# A nanobody against a Proteus mirabilis acetyltransferase

Target, an acetyltransferase from Proteus mirabilis: MKCLTAIDKSIINNPFYVIDDKKLSIPVASGFLDLKTGFAEAIFTLPECMGKGYAGLILKQLQYEAKQRNFVQLFLDATPNAMLFYLKQGFTVLEEREYYSSLAQANLHCYRMYIDL

Starting nanobody: QVQLVESGGGLVQAGGSLRLSCAASRRIFRFYEIAWFRQAPGKEREFVAKINWNTGSTTYGDSVKGRFTISRDNAEYLVYLQMDSLKPEDTAVYYCAAGKPLADWGDKAEIDYWGQGTQVTVSS

Predicted complex (target, then binder):
């Protein structure tokens, strides 16, 4: 029913994973590893597919990719509403950050988090 | 507490080589990008090279690309700058620096820690 696909995209060959719903033929979750920084980026799950463990599967695969490259840690920046999810995945909060979002026209908070590999 | 300590500066003839070392605290070495900057007399500090603490990814300033190599010794908490084919214009105080891994390192305002600097003098 679902499919985990590794797509090595042309911007610096970063590993990119997508979970597809086979019945609907649409992607329902995704994420990639930035090989330059060691960050998990663009972690996304369709709202109607949340709570089904898809983001956890993506993160597990990204951890594997980082470990195969001898990274010692995997990092990400979590929104406040996602921080509990990442804590449950074994990530640790390193620091709080602020960034300006032109879409929100405001400074937003995020938490830089890491997991030892 | 001392966070970054440079060593290895000195006098060298043009065409020669020199290796600088930066000793970093464990926390800096583990969680920060480490870079080299330099400042020649009368000039602003100039980015030289950086290395990601986790991935080993490197970036070089255009004026040193192909001549300088940055590397890490994870066991000793050291970052090296190997400088080859030195020119008189490489004469400067070289600084080790550490900053949070951000998308853009172009501004000194994002540097959290600076070393004391080490003098490199290249004679003609």
């Amino acid at each position: 029913m679902k499919c985990l696909t590794a797509i090595d995209k042309s911007i610096i060959n970063n590993p990119f994973y997508v979970i597809d719903d086979k019945k609907l033929s649409i992607p329902v979750a995704s994420g990639f590893l930035d090989l330059k920084t060691g960050f998990a980026e663009a972690i996304f799950t369709l709202p109607e597919c949340m709570g089904k463990g898809y983001a956890g599967l993506i993160l597990k695969q990204l951890q594997y990719e980082a470990k195969q490259r001898n990274f010692v840690q995997l990092f990400l920046d979590a929104t406040p509403n996602a921080m509990l999810f990442y804590l449950k995945q074994g990530f640790t909060v390193l620091e709080e950050r602020e960034y300006y979002s032109s879409l929100a026209q405001a400074n937003l908070h995020c938490y830089r988090m890491y997991i030892d590999l | 507490q001392v966070q970054l300590v440079e060593s290895g500066g000195g006098l060298v003839q043009a065409g020669g080589s020199l290796r600088l070392s930066c000793a970093a605290s464990r926390r800096i070495f583990r969680f920060y990008e480490i870079a080299w900057f330099r400042q020649a007399p009368g000039k602003e500090r100039e980015f030289v090279a950086k290395i990601n603490w986790n991935t080993g990814s490197t970036t070089y300033g255009d004026s040193v690309k192909g001549r300088f190599t940055i590397s890490r010794d994870n066991a000793e908490y050291l970052v090296y700058l190997q400088m080859d084919s030195l020119k008189p214009e490489d004469t400067a105080v070289y600084y080790c620096a550490a900053g949070k891994p951000l998308a853009d390192w172009g501004d000194k305002a994002e540097i959290d820690y600076w070393g004391q600097g080490t003098q490199v003098t290249v004679s003609s």

Every structure and binding outcome described here is computed, not measured.

## Trial 1: N52S and P101N

Together, N52S in CDR2 and P101N in CDR3 (numbered sequentially along the chain) are predicted to leave binding about the same. Neither this variant nor the starting nanobody can be placed reliably on the target, so their contacts cannot be compared. The starting design remains the reference, the best design so far.

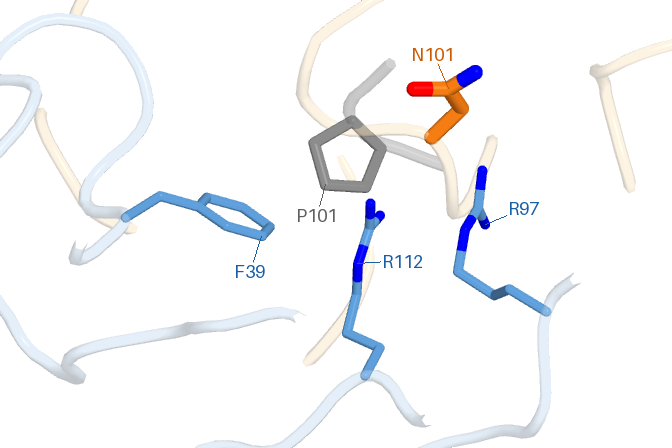
P101N, with the old side chain in gray, the new one in orange, and target residues Phe39, Arg97 and Arg112 in blue. The close-ups each come from a single predicted structure, whose polar contacts are dashed; a bond that most other predictions lack is treated as absent in the text.

## Trial 2: R30L and L102N

Pairing R30L in CDR1 with L102N in CDR3 is predicted to weaken binding. The nanobody's position is still uncertain, so contacts offer no explanation. Both changes are dropped.

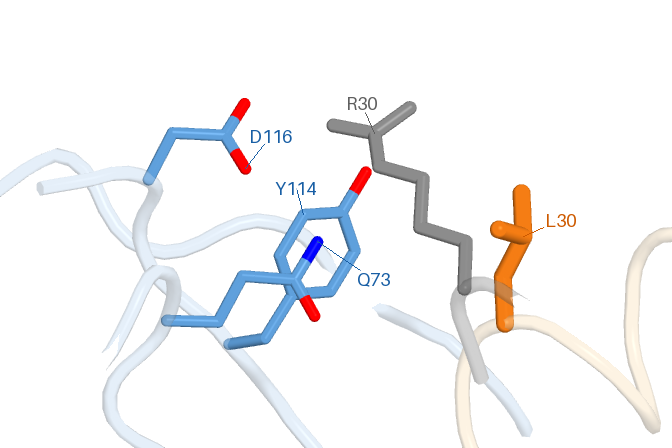
R30L with target residues Gln73, Tyr114 and Asp116.

## Trial 3: K100Y

The CDR3 change K100Y is predicted to strengthen binding, and a well-defined complex emerges. Tyr100 lies against the target's Thr37, Phe39 and Phe75 and hydrogen-bonds to the backbone of Thr37, while its own backbone bonds to target Arg112. An aromatic ring with a polar tip probably suits this partly hydrophobic patch better than a flexible, charged lysine. This variant becomes the reference.

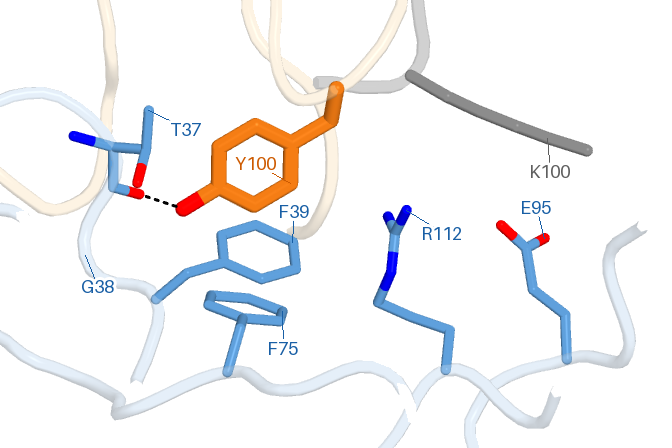
K100Y among target residues Thr37, Phe39, Phe75, Glu95 and Arg112.

## Trial 4: S57Y and L102E

Adding S57Y in CDR2 and L102E in CDR3 is predicted to strengthen binding further. Ser57 only grazes target Lys36, whereas Tyr57 rests against both Lys36 and Ile12. Leu102 has no lasting partner, but Glu102 forms salt bridges with the target's Arg97 and Arg112.

Elsewhere, binder Asn54 gains contact with target Phe75, and Tyr100 settles against target Glu95, replacing binder Tyr32 as its hydrogen-bond partner. Tyr100 and Pro101 both lose contact with target Phe39. Broader packing and complementary charge may each help, though this trial cannot separate them. Both changes enter the reference.

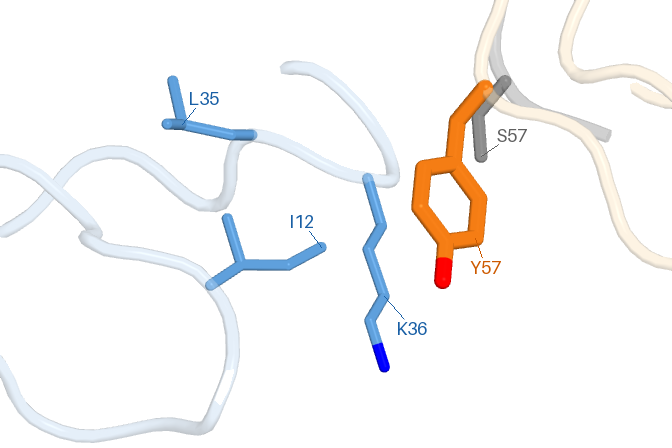
S57Y with target residues Ile12, Leu35 and Lys36.

## Trial 5: R30G

On its own, R30G in CDR1 is predicted to weaken binding. Arg30 has no persistent target contact in the reference, and Gly30 merely brushes target Phe75. Binder Tyr100, however, loses its packing against target Glu95. The effect may be indirect, perhaps through a more flexible CDR1. Arg30 stays.

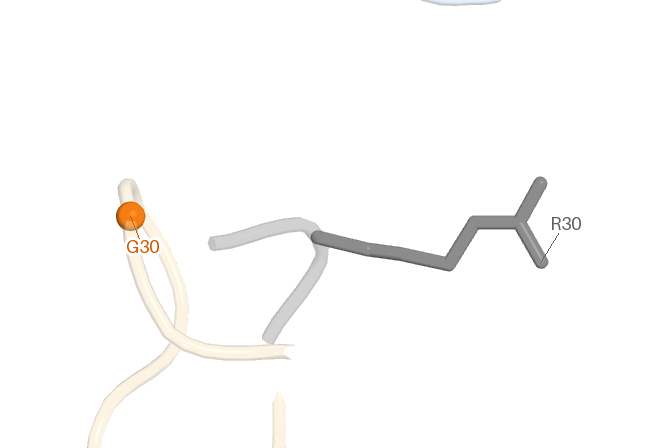
R30G, with the old binder laid onto the new pose and no target residue close enough to draw.

## Trial 6: F29M and N54Y

With F29M in CDR1 and N54Y in CDR2, binding is predicted to weaken sharply, and the complex is no longer well defined. In the reference, Phe29 leans on target Leu94. Asn54 hydrogen-bonds to the target backbone at Val72 and Gln73 and fits against Gln73 and Phe75. A bulky tyrosine is unlikely to reproduce the bonds of a short amide, although losing the Phe29 ring may also matter. Neither change is kept.

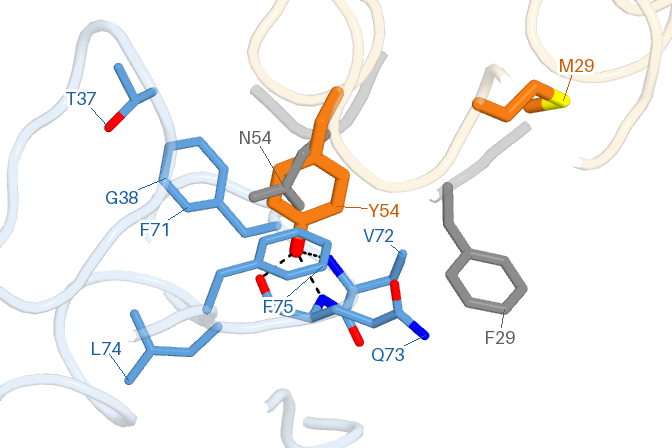
N54Y and F29M with target residues including Phe71, Val72, Gln73 and Phe75.

## Trial 7: T55Y and E102Y

Introducing T55Y in CDR2 and E102Y in CDR3 is predicted to weaken binding greatly, leaving no reliable placement. Thr55 normally hydrogen-bonds to the backbone of target Lys36 and nestles among Lys36, Thr37 and Phe71, where tyrosine may not fit. A neutral Tyr102 also cannot replace the salt bridges to target Arg97 and Arg112. Either loss could be responsible, and the reference stands.

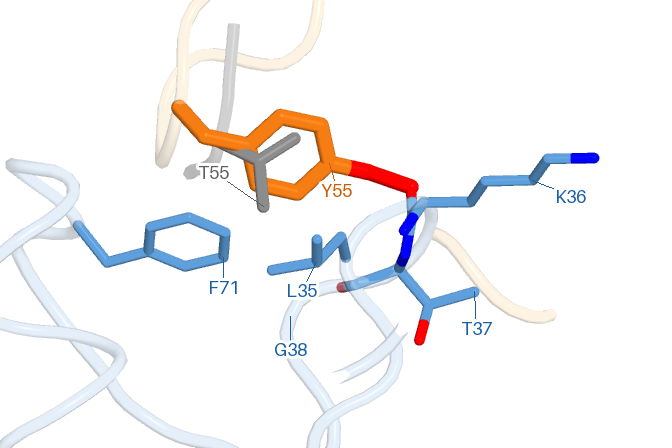
T55Y with target residues including Lys36, Thr37 and Phe71.

## Trial 8: N52I

The single CDR2 change N52I is predicted to weaken binding substantially. Both side chains make only glancing contact with target Lys36 and Thr37, so local contacts do not explain the result. Farther away, binder Glu102 loses its salt bridge to target Arg97. Asn52 may support a loop shape that a branched, nonpolar side chain disturbs, and it is retained.

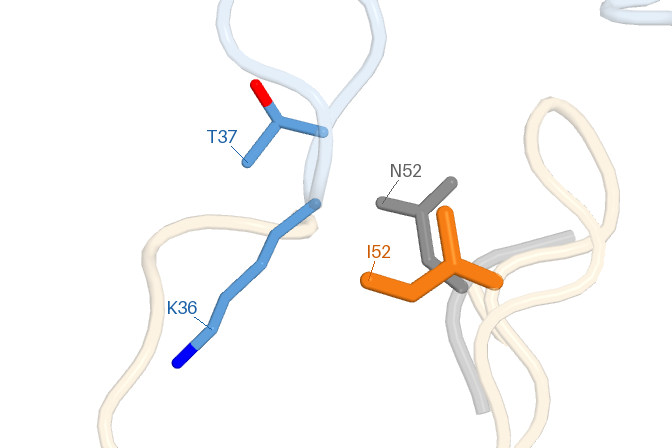
N52I beside target residues Lys36 and Thr37.

## Trial 9: R30E and Y32I

Two changes in CDR1, R30E and Y32I, are together predicted to weaken binding markedly. Neither original residue has a steady target partner in the reference. Ile32 gains none, while Glu30 skims the target's Gln73, Phe75 and Leu94. A carboxylate may be unfavorable beside these largely nonpolar neighbors, but such light contacts explain little of so large an effect. Both changes are discarded.

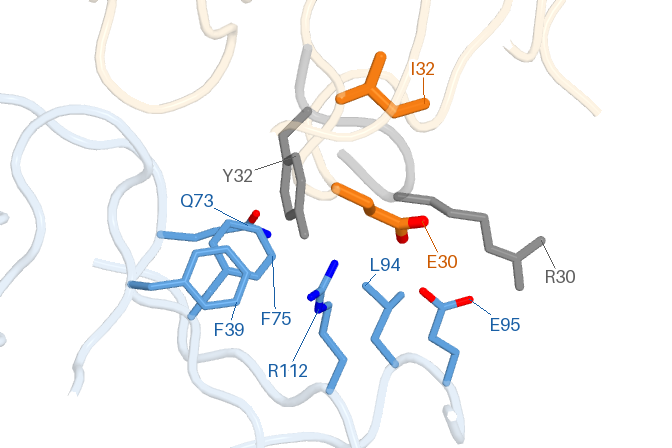
R30E and Y32I with target residues including Gln73, Phe75, Leu94 and Glu95.

## Trial 10: N52W and N54D

Combining N52W and N54D in CDR2 is predicted to weaken binding severely, and the nanobody's position becomes uncertain. Aspartate resembles Asn54 in shape but lacks the amide that can donate hydrogen bonds to the target backbone at Val72 and Gln73. Tryptophan adds considerable bulk where Asn52 just reaches target Lys36 and Thr37. Either could unsettle the loop, and the reference is unchanged.

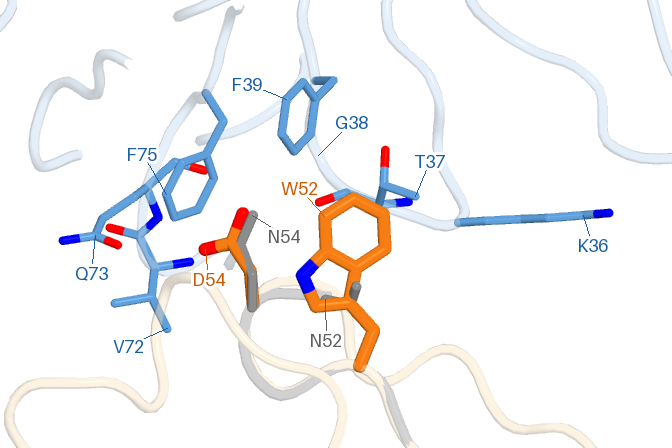
N54D and N52W, with the variant laid onto the earlier design's pose near target residues including Lys36, Thr37, Val72 and Gln73.

## Trial 11: Y57S and E102S

When Y57S in CDR2 accompanies E102S in CDR3, binding is predicted to weaken greatly. No dependable complex emerges. Serine offers neither the ring that meets target Ile12 and Lys36 nor the charge that pairs with target Arg97 and Arg112, though the cost of each loss is unresolved here. Tyr57 and Glu102 remain.

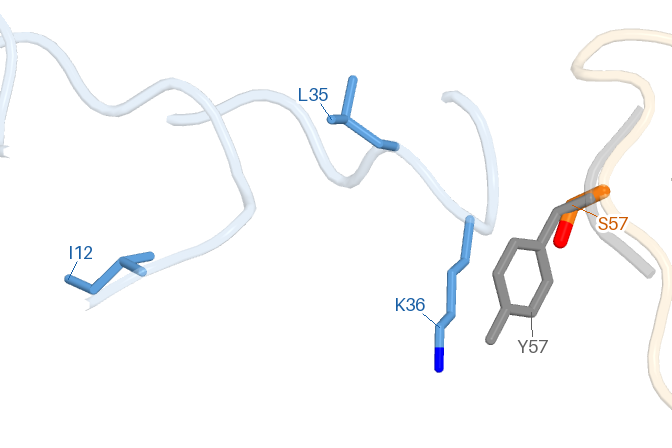
Y57S with target residues Ile12, Leu35 and Lys36.

## Trial 12: W53S and D107N

The combination of W53S in CDR2 and D107N in CDR3 is predicted to strengthen binding. Trp53 has only marginal contact with target Val72, and Ser53, Asp107 and Asn107 have no consistent target contact, so direct interactions do not explain the gain. Removing bulk or a negative charge might help the loops settle. Both changes are carried into the new reference.

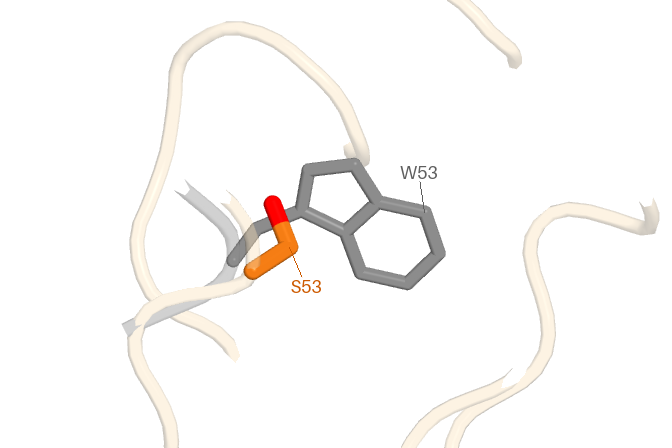
W53S, with no target residue near enough to be shown.

## Trial 13: F31Y and T55I

Making F31Y in CDR1 alongside T55I in CDR2 is predicted to weaken binding sharply, with no trustworthy pose remaining. Phe31 sits against the target's Phe75, Leu94 and Tyr114, a hydrophobic patch where an added hydroxyl may be costly to bury. Isoleucine keeps the branching of Thr55 but lacks its hydroxyl, the likely partner for the backbone of target Lys36. Either change could account for the result, and neither is adopted.

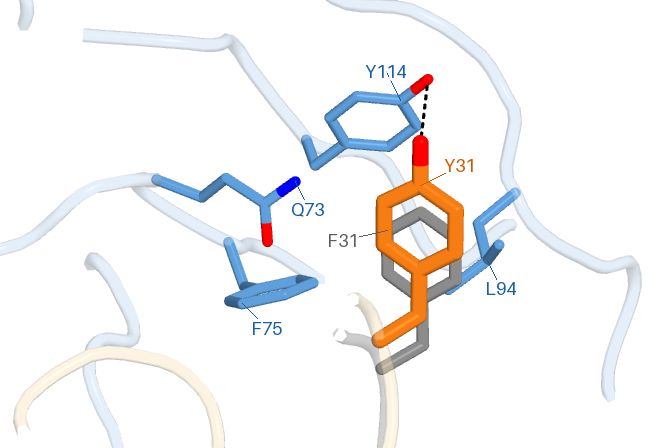
F31Y among target residues Gln73, Phe75, Leu94 and Tyr114.

## Trial 14: N52A and T55D

The CDR2 pair N52A and T55D is predicted to weaken binding considerably, again leaving the complex undefined. Alanine removes the amide of Asn52, which lies lightly against target Lys36 and Thr37. Aspartate brings a charge to the spot where Thr55 meets those residues and Phe71, and its side chain cannot donate a hydrogen bond. Both may contribute, and the reference is kept.

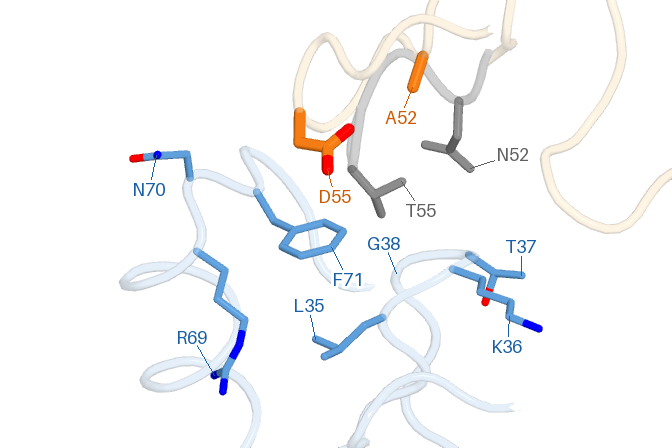
T55D and N52A with target residues including Lys36, Thr37, Asn70 and Phe71.

## Trial 15: Y57S

Made alone, Y57S in CDR2 is predicted to weaken binding by a wide margin. Both tyrosine and serine lie against target Lys36, so the contact partners do not explain the difference. A broad ring plausibly covers more of the lysine's hydrocarbon chain. This trial isolates the value of Tyr57, which is retained.

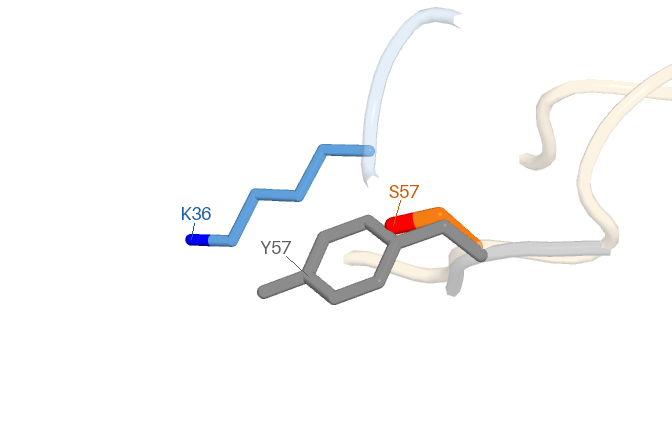
Y57S beside target residue Lys36.

## The resulting design

The best design is the reference from trial 12, carrying W53S, S57Y, K100Y, L102E and D107N. It is predicted to bind far more strongly than the starting nanobody, through a confidently modelled interface.

Final sequence: QVQLVESGGGLVQAGGSLRLSCAASRRIFRFYEIAWFRQAPGKEREFVAKINSNTGYTTYGDSVKGRFTISRDNAEYLVYLQMDSLKPEDTAVYYCAAGYPEADWGNKAEIDYWGQGTQVTVSS

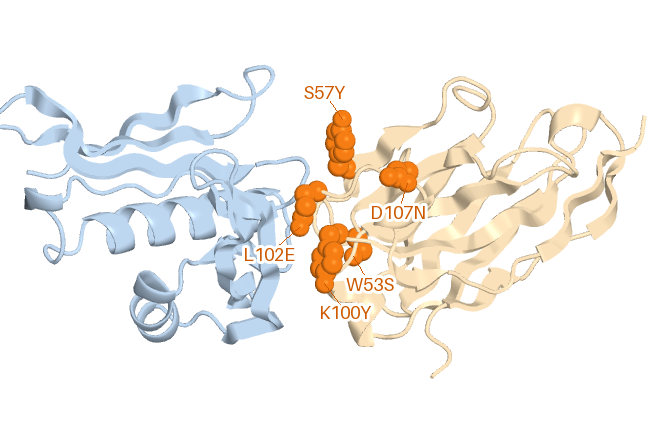
The whole final complex, with the target in pale blue, the binder in pale orange, and side chains that differ from the start as orange spheres.

## What this target wants from a binder

In CDR3, the predictions favor tyrosine at position 100, which in the final complex both contacts and hydrogen-bonds to target Glu95 and Arg97. Binder Pro101 rests on target Thr37. An acidic residue at 102 complements target Arg97 and Arg112, although its contribution is never isolated.

In CDR2, they favor compact polar side chains able to bond to the target's backbone: Asn54 for Val72 and Gln73, and Thr55 for Lys36. Single changes also support tyrosine over serine at 57, and asparagine over isoleucine at 52 despite its sparse contacts.

In CDR1, the favored design sets the nonpolar ring of Phe31 against target Phe75, Leu94 and Tyr114. It keeps Arg30, which fares better than glycine and in the final complex forms a salt bridge with target Asp116.

The predictions argue against shrinking Tyr57 to serine or replacing Asn52 or Arg30. More tentatively, because the evidence comes from paired changes, they also disfavor bulky or acidic residues at 54 and 55, isoleucine at 55, an added hydroxyl at 31, and loss of the negative charge at 102.